# Shaping a minibinder against a class IV adenylate cyclase

The target is a class IV adenylate cyclase from Actinomycetes, or possibly one domain of it.

Target sequence: MEVESKVLLSSDEVDAIVLRLAALGLHLGQQETQRDVYYKERGFRENVQGPGSYLVRLRYKESGTILNMKRLTESDGTWEENETRVDDGQIVEEIVRAIGAEKAVTVTKVRRQCLRDDLEIIIDEVEGMGIFLELAIETVDEPEKARDRINLFLAELEIDPSRIELRGYPTILLEQQGVRFSVK

The site is a helix and the loop that follows it. The helix presents the nonpolar Ala16, Val18, Leu19, Ala22 and Ala23 alongside the charged Asp12, Asp15 and Arg20. The loop carries Leu26, His27 and Leu28, and a nearby strand contributes Arg112. The binder, 89 residues long, faces this site with its first two helices and the loop between them.

Starting design: DAIEELKEYLEQGLDYAQILQRAKDARANGSSSVSDEIFDAALEILEAHLDEAEEAKEAAEDGDDGDAVEALSSELETAKEMLRELKKQ

Co-folded model of the target and the binder:
């Protein structure tokens, strides 16, 4: 289970965060371009997104291609998630379309990241959306402690947790296009 | 290998130098969001990166990659000049 928070940054804040990370001994790695192609169920533009809705992602990056699927299982925003590497993302996209899914959005970003223990620290420059800080912790059964650690680290970066964006990038874009979500 | 270390430290150092220059310019305009303490800590880190690049350069000069080292040495001297300028008020 992954607990995460995103914060939209101004260009001045990006430099300040990089310098604050450096002062903590944390250095972002090399840039990686990720092109994420998203598919959704047929009719998703006409229906409110609720239980049974899914989001399929083909992530193309230099190190390989990753297939991910999230499916909303409860009205309270609980997601089932499955992920695997694939050899040929284009063939997978053909399969996904053949079984009835529709292309929804594409998100292209340049990502840099580093790790502090189990805390992932990510800066994403997202085409058409801006630059985001993402903090994430993988946890088995302690999501509230993981949230507290993320909030404490935001404070070390001098970022108010009230600025947290809970929606994923594709959800932000789809809502801008008029797609309705009952949960985040 | 030493030449790859030189490239990595130099690239990281140049990135930090550019960020610090933008932060210095913002401070001069009264719009900086970075404290003096953070700025000074990051300067020390830039200096350490350039020191590591210098050590990697010296190690690479003992090898067979002389022309590649010479080109990277010019970039390293540019980065050191940027550090000197950043240390000025």

All structures and outcomes here are computed: each verdict is a score given to a predicted interface, and none has been checked by experiment. Every mutant is made from the best design so far and compared with it. Swaps always use binder numbering.

## Around the target's Asp15 and Leu19

The first mutant, L20M/R22E, is far inferior by the score. In the starting design, helix 1 of the binder rests Leu20 on the target's Leu19 and pairs Arg22 with the target's Asp15 in a salt bridge. The mutant cannot be placed on the target with confidence. Glutamate would set one negative charge against another, a likely cause, although the more flexible methionine may also contribute.

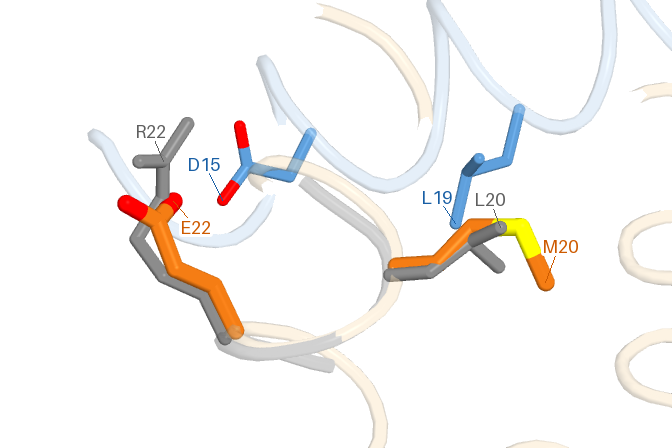
L20M/R22E laid onto the earlier pose near the target's Asp15 and Leu19, with old side chains gray, new ones orange and target residues blue. In every panel, a dashed line is a polar contact in that particular model; a bond that most other predictions lack is treated as absent in the text.

R22K/V34Y also scores as greatly inferior, again with no reliable placement. Lysine keeps the positive charge but lacks arginine's broad, hydrogen-bonding tip. Tyrosine is much larger than the binder's Val34, which sits in the loop against the target's Ala16 and Leu19. Either a poorer salt bridge or crowding could be responsible.

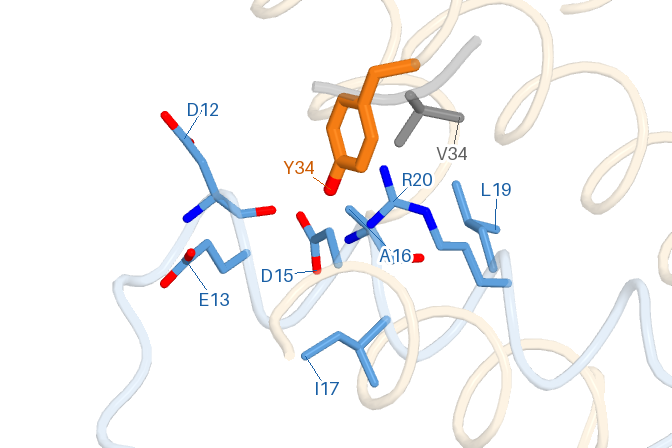
V34Y laid onto the earlier pose, with target residues including Ala16, Leu19 and Arg20.

## The His27 end and the binder's periphery

H49F is far superior by the score and becomes the best design so far. The binder's His49, in helix 2, only grazes the target's His27, whereas Phe49 packs against it. A larger, nonpolar ring plausibly covers the histidine better. The binder's Gln12 also gains a hydrogen bond to the backbone of the target's Leu28.

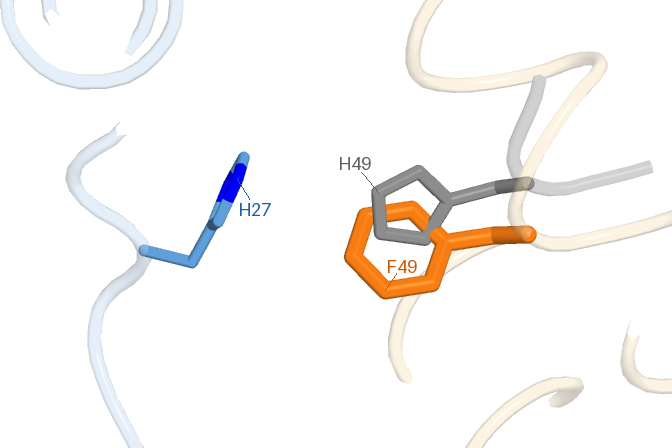
H49F beside the target's His27.

With K7E the score is essentially unchanged, and the swap is not kept. Neither lysine nor glutamate at this helix 1 position makes lasting contact with the target, which probably explains why a full charge reversal matters so little.

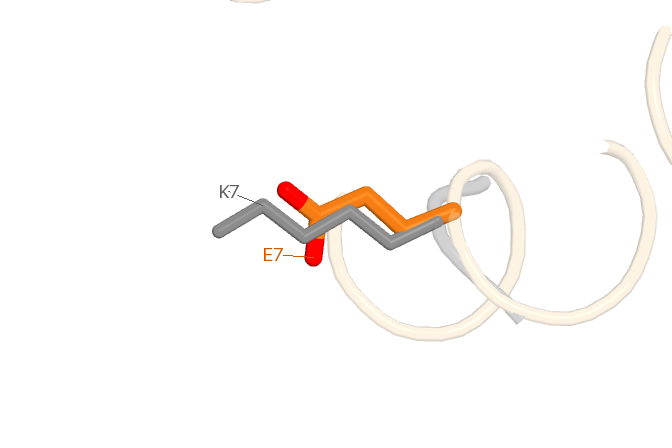
K7E, with no target residue near enough to be drawn.

The score rates E11D/S32P superior, and both swaps are carried forward. The binder's Glu11 brushes the target's Gln30, while the shorter Asp11 has no steady partner. Position 32, in the binder's loop, has none before or after, and the Gln12 hydrogen bond is lost. The contacts do not explain the gain. Proline may stiffen the loop, but its effect cannot be separated from that of Asp11.

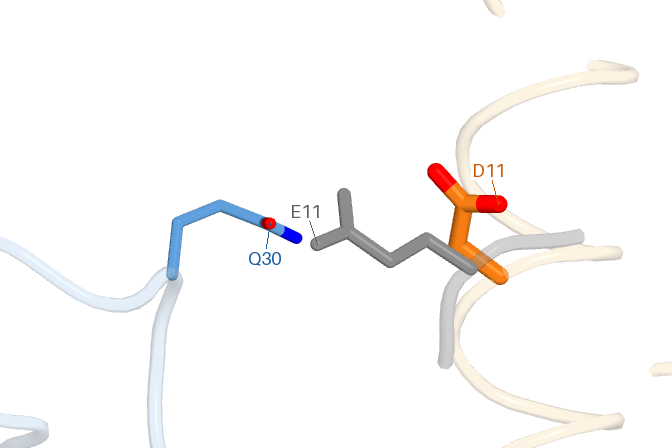
E11D near the target's Gln30.

## Along the target's helix

L20Y/I45K proves far inferior, and its position on the target is uncertain. It alters two packing residues of the binder: Leu20, on the target's Leu19, and Ile45 in helix 2, on the target's Ala22 and His27. A bulky ring at one and a charge at the other could each disturb the fit.

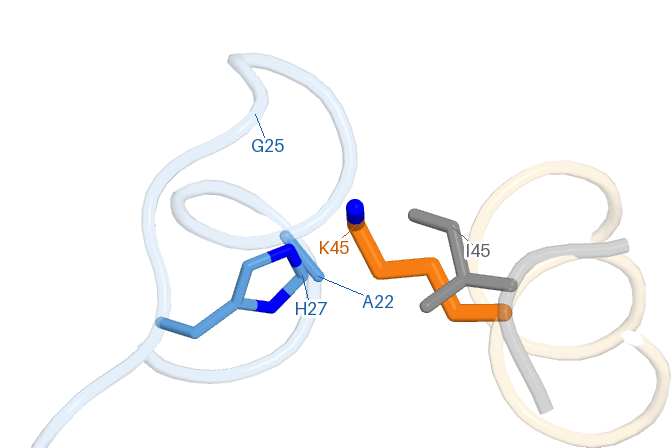
I45K laid onto the earlier pose near the target's Ala22, Gly25 and His27.

For R22M/A42T, too, the score is far inferior and no dependable pose emerges. Methionine cannot form the salt bridge to the target's Asp15. Threonine adds a branched, polar group in helix 2, where the binder's Ala42 only just reaches the target's Leu19. Three different replacements of Arg22 have now fared badly, which suggests that it matters, though each comes with a second swap.

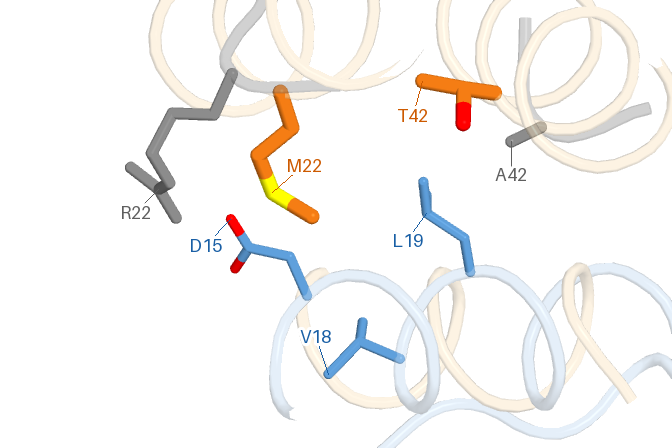
R22M/A42T laid onto the earlier pose, with the target's Asp15, Val18 and Leu19.

Q21M/A26K is superior by the score, so both swaps join the best design so far. In helix 1 of the binder, position 21 makes no steady target contact as either residue. Ala26 makes none either, but Lys26 lightly touches the target's Asp12, and the binder's Gln12 regains its hydrogen bond to the target's Leu28 backbone. Attraction between lysine and aspartate may help, but the contact is marginal and neither swap can take the credit alone.

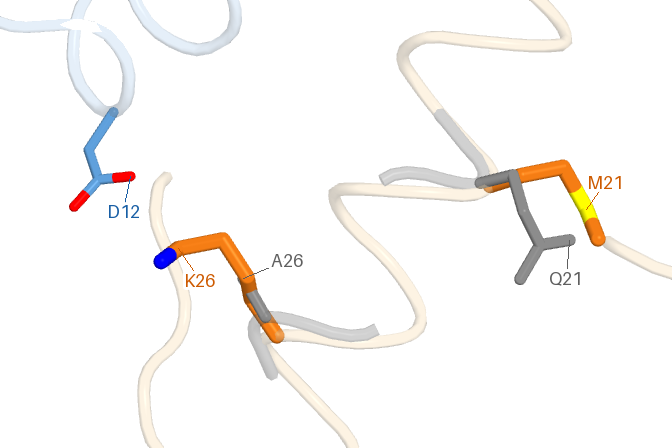
Q21M/A26K, with the target's Asp12.

I19A/I45K comes out far inferior. The binder's Ile19 spans the target's Asp15, Val18 and Leu19, while alanine reaches only Leu19. Lys45 merely skims the target's Ala22, Gly25 and His27, where isoleucine packs on Ala22 and His27. The binder's Arg22 and Ala42 gain packing on the target's Asp15 and Leu19 respectively, and its Val34 loses the target's Arg20. Thinning two hydrophobic contacts at once probably outweighs those gains.

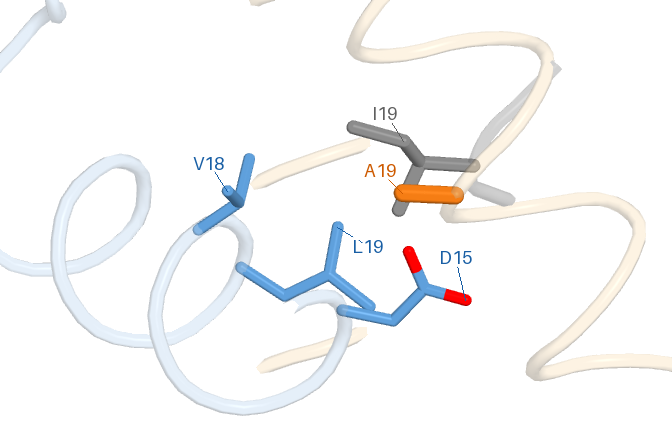
I19A facing the target's Asp15, Val18 and Leu19.

## From Arg112 to the middle of the site

By the score, D15L is inferior. The binder's own Asp15, in helix 1, forms a salt bridge with the target's Arg112, and leucine can only pack against that arginine. The binder's Asp11 takes up a bridge to Arg112, but its Tyr16 and Ile38 lose packing on the target's His27 and Arg20 respectively. An acid seems to serve better at position 15 than one helical turn away.

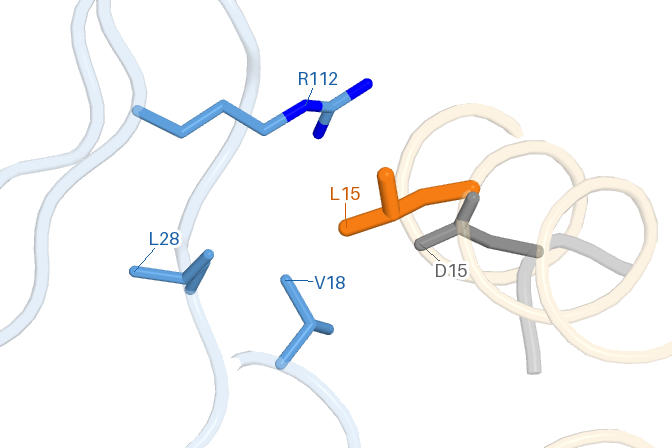
D15L with the target's Val18, Leu28 and Arg112.

A42V gives a far inferior score. The binder's Ala42 is in faint contact with the target's Leu19, yet enlarging it leaves the model unable to settle on a pose. With the surrounding side chains as they are, there appears to be no room for two more methyl groups.

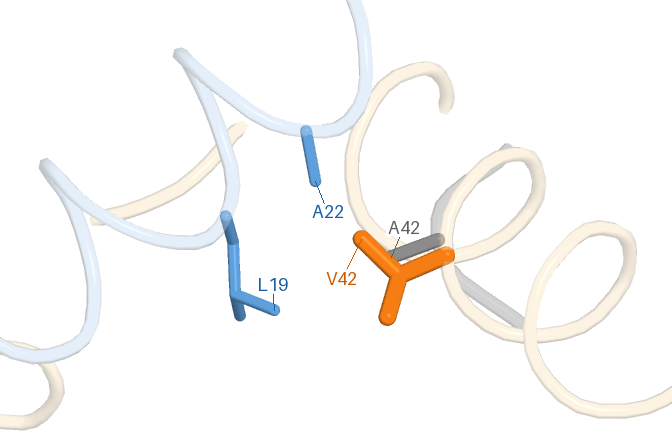
A42V laid onto the earlier pose beside the target's Leu19 and Ala22.

The Y16L mutant is inferior by the score. The binder's Tyr16, in helix 1, packs on the target's Ala22 and His27 and hydrogen bonds to the latter. With leucine the binder adopts a different pose, and Leu16 lies against the target's Ile95 and Ala98. Tyrosine thus seems to help specify where the binder sits.

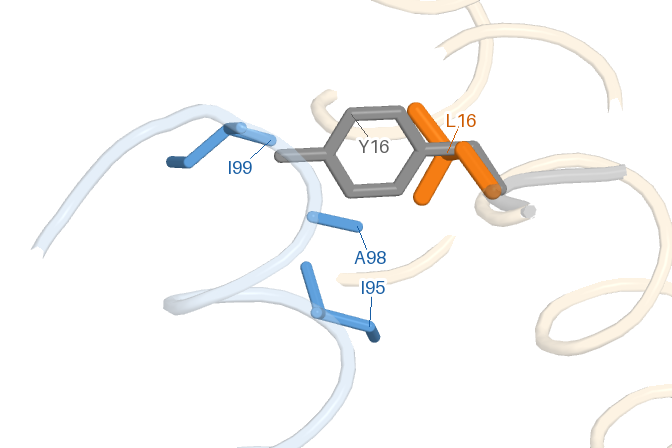
Y16L with the target's Ile95, Ala98 and Ile99, the old binder laid onto the new pose.

Y16Q is likewise inferior. Glutamine can form hydrogen bonds, but here it makes none to the target's His27 and scarcely meets its Ala22. The binder also loses the Gln12 hydrogen bond and the packing of Ile45 on the target's Ala22. Neither a nonpolar nor a polar substitute matches tyrosine, probably because it offers both a broad ring and a hydroxyl.

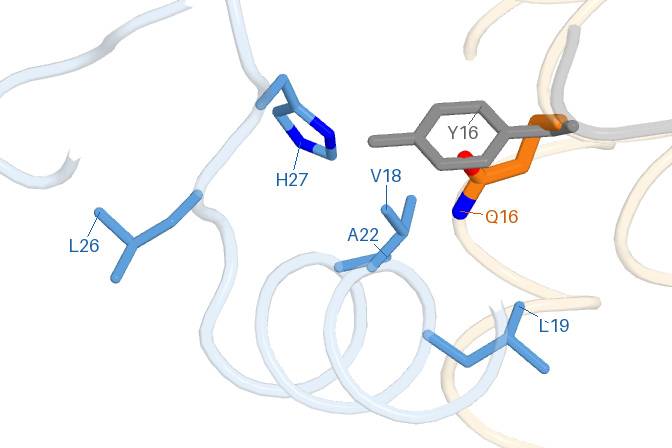
Y16Q near the target's Val18, Leu19, Ala22, Leu26 and His27.

## The binder's helices over Leu19 and Ala22

I19A/A42V scores about level with the best design so far and is not adopted. The binder's Ala19 keeps contact with the target's Asp15 and Leu19 but not Val18, which the binder's Tyr16 picks up. Val42 now packs on the target's Leu19, Ala22 and Ala23, while the binder's Ile45 loses Ala22. Since A42V alone is far inferior on the same background, I19A compensates for it, presumably by freeing space for the valine. The two positions seem to share a limited volume.

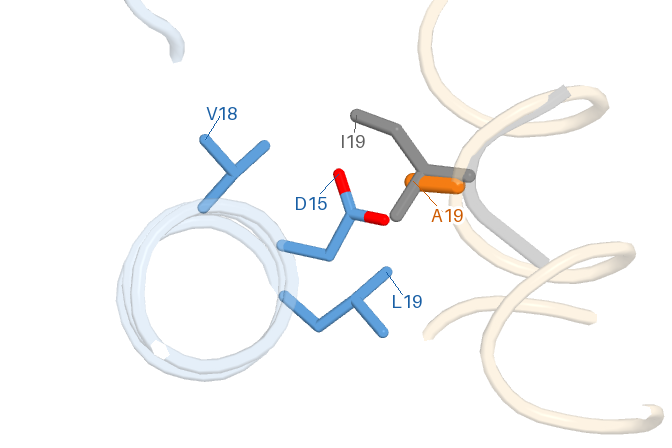
I19A with the target's Asp15, Val18 and Leu19.

The score marks I19N as inferior. Asparagine hydrogen bonds to the backbone of the target's Asp15 and still packs on that residue and Leu19, but it gives up Val18. The binder also loses its salt bridge to the target's Arg112 and the Ile45 contact with the target's Ala22. One new hydrogen bond apparently does not repay putting an amide on this largely nonpolar patch.

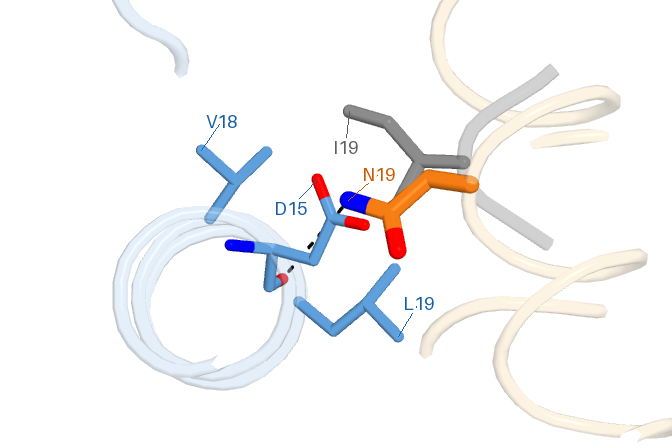
I19N against the target's Asp15, Val18 and Leu19.

I19T/L20P is far inferior by the score, with no trustworthy pose. Both original residues pack on the target's Leu19. Threonine is smaller and more polar than isoleucine, and proline lacks the backbone NH that a helix needs. A distorted helix 1 is a plausible explanation, though the two effects are not separated.

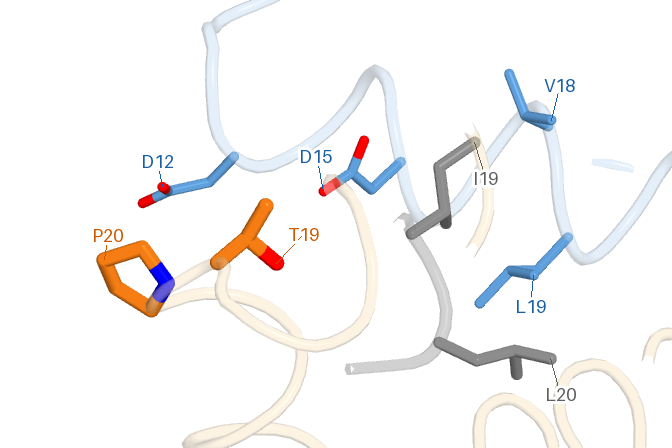
I19T/L20P laid onto the earlier pose, with the target's Asp12, Asp15, Val18 and Leu19.

Q12K/I45K ranks as inferior. The binder's Lys12 has no lasting contact in place of glutamine's hydrogen bond to the target's Leu28 backbone, and Lys45 packs on the target's His27 but not Ala22. All three mutants containing I45K fall behind, consistent with a preference for a hydrophobic residue there, although that swap is never tested alone.

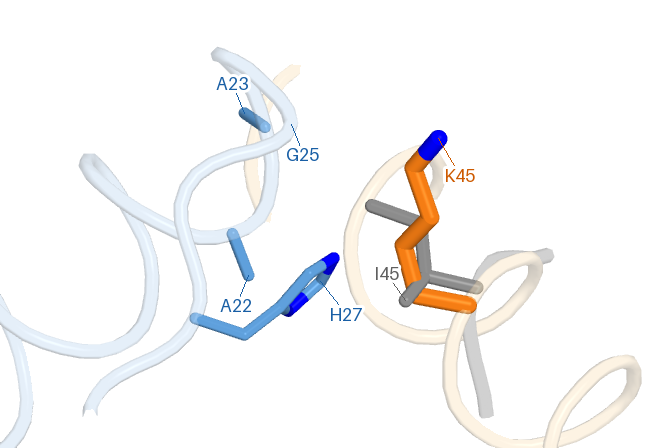
I45K near the target's Ala22, Ala23, Gly25 and His27.

## What the target asks of a binder

The best design overall carries E11D/Q21M/A26K/S32P/H49F. It is far superior to the start by the score, and its interface is predicted with confidence.

Final design: DAIEELKEYLDQGLDYAQILMRAKDKRANGSPSVSDEIFDAALEILEAFLDEAEEAKEAAEDGDDGDAVEALSSELETAKEMLRELKKQ

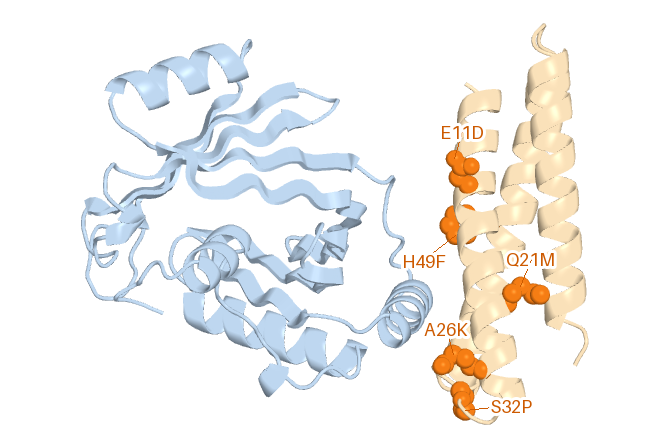
The final complex, target pale blue and binder pale orange, with side chains that differ from the start as orange spheres.

The predictions favor a hydrophobic center over the target's helix. The binder's Ile19, Leu20, Val34 and Ile38 surround the target's Leu19, and its Ala41 and Ile45 cover the target's Ala23 and Ala22. Position 42 is best kept small unless position 19 shrinks to make room, and that trade only breaks even.

At the target's His27, they favor aromatic residues: Tyr16, with its hydrogen bond, and Phe49, the only single swap that improves the score. Around the edges they favor complementary charges, with the binder's Asp15 on the target's Arg112 and, on less direct evidence, its Arg22 on the target's Asp15. The binder's Ser33 adds a backbone hydrogen bond to the target's Arg20. Its Gln12 bonds to the target's Leu28 backbone, though one improved design manages without this.

The predictions argue against replacing Tyr16 with leucine or glutamine, removing the acid at 15, making position 19 polar, or enlarging position 42 on its own. Paired swaps also caution against losing Arg22, replacing Leu20, adding bulk at 34 or placing lysine at 45.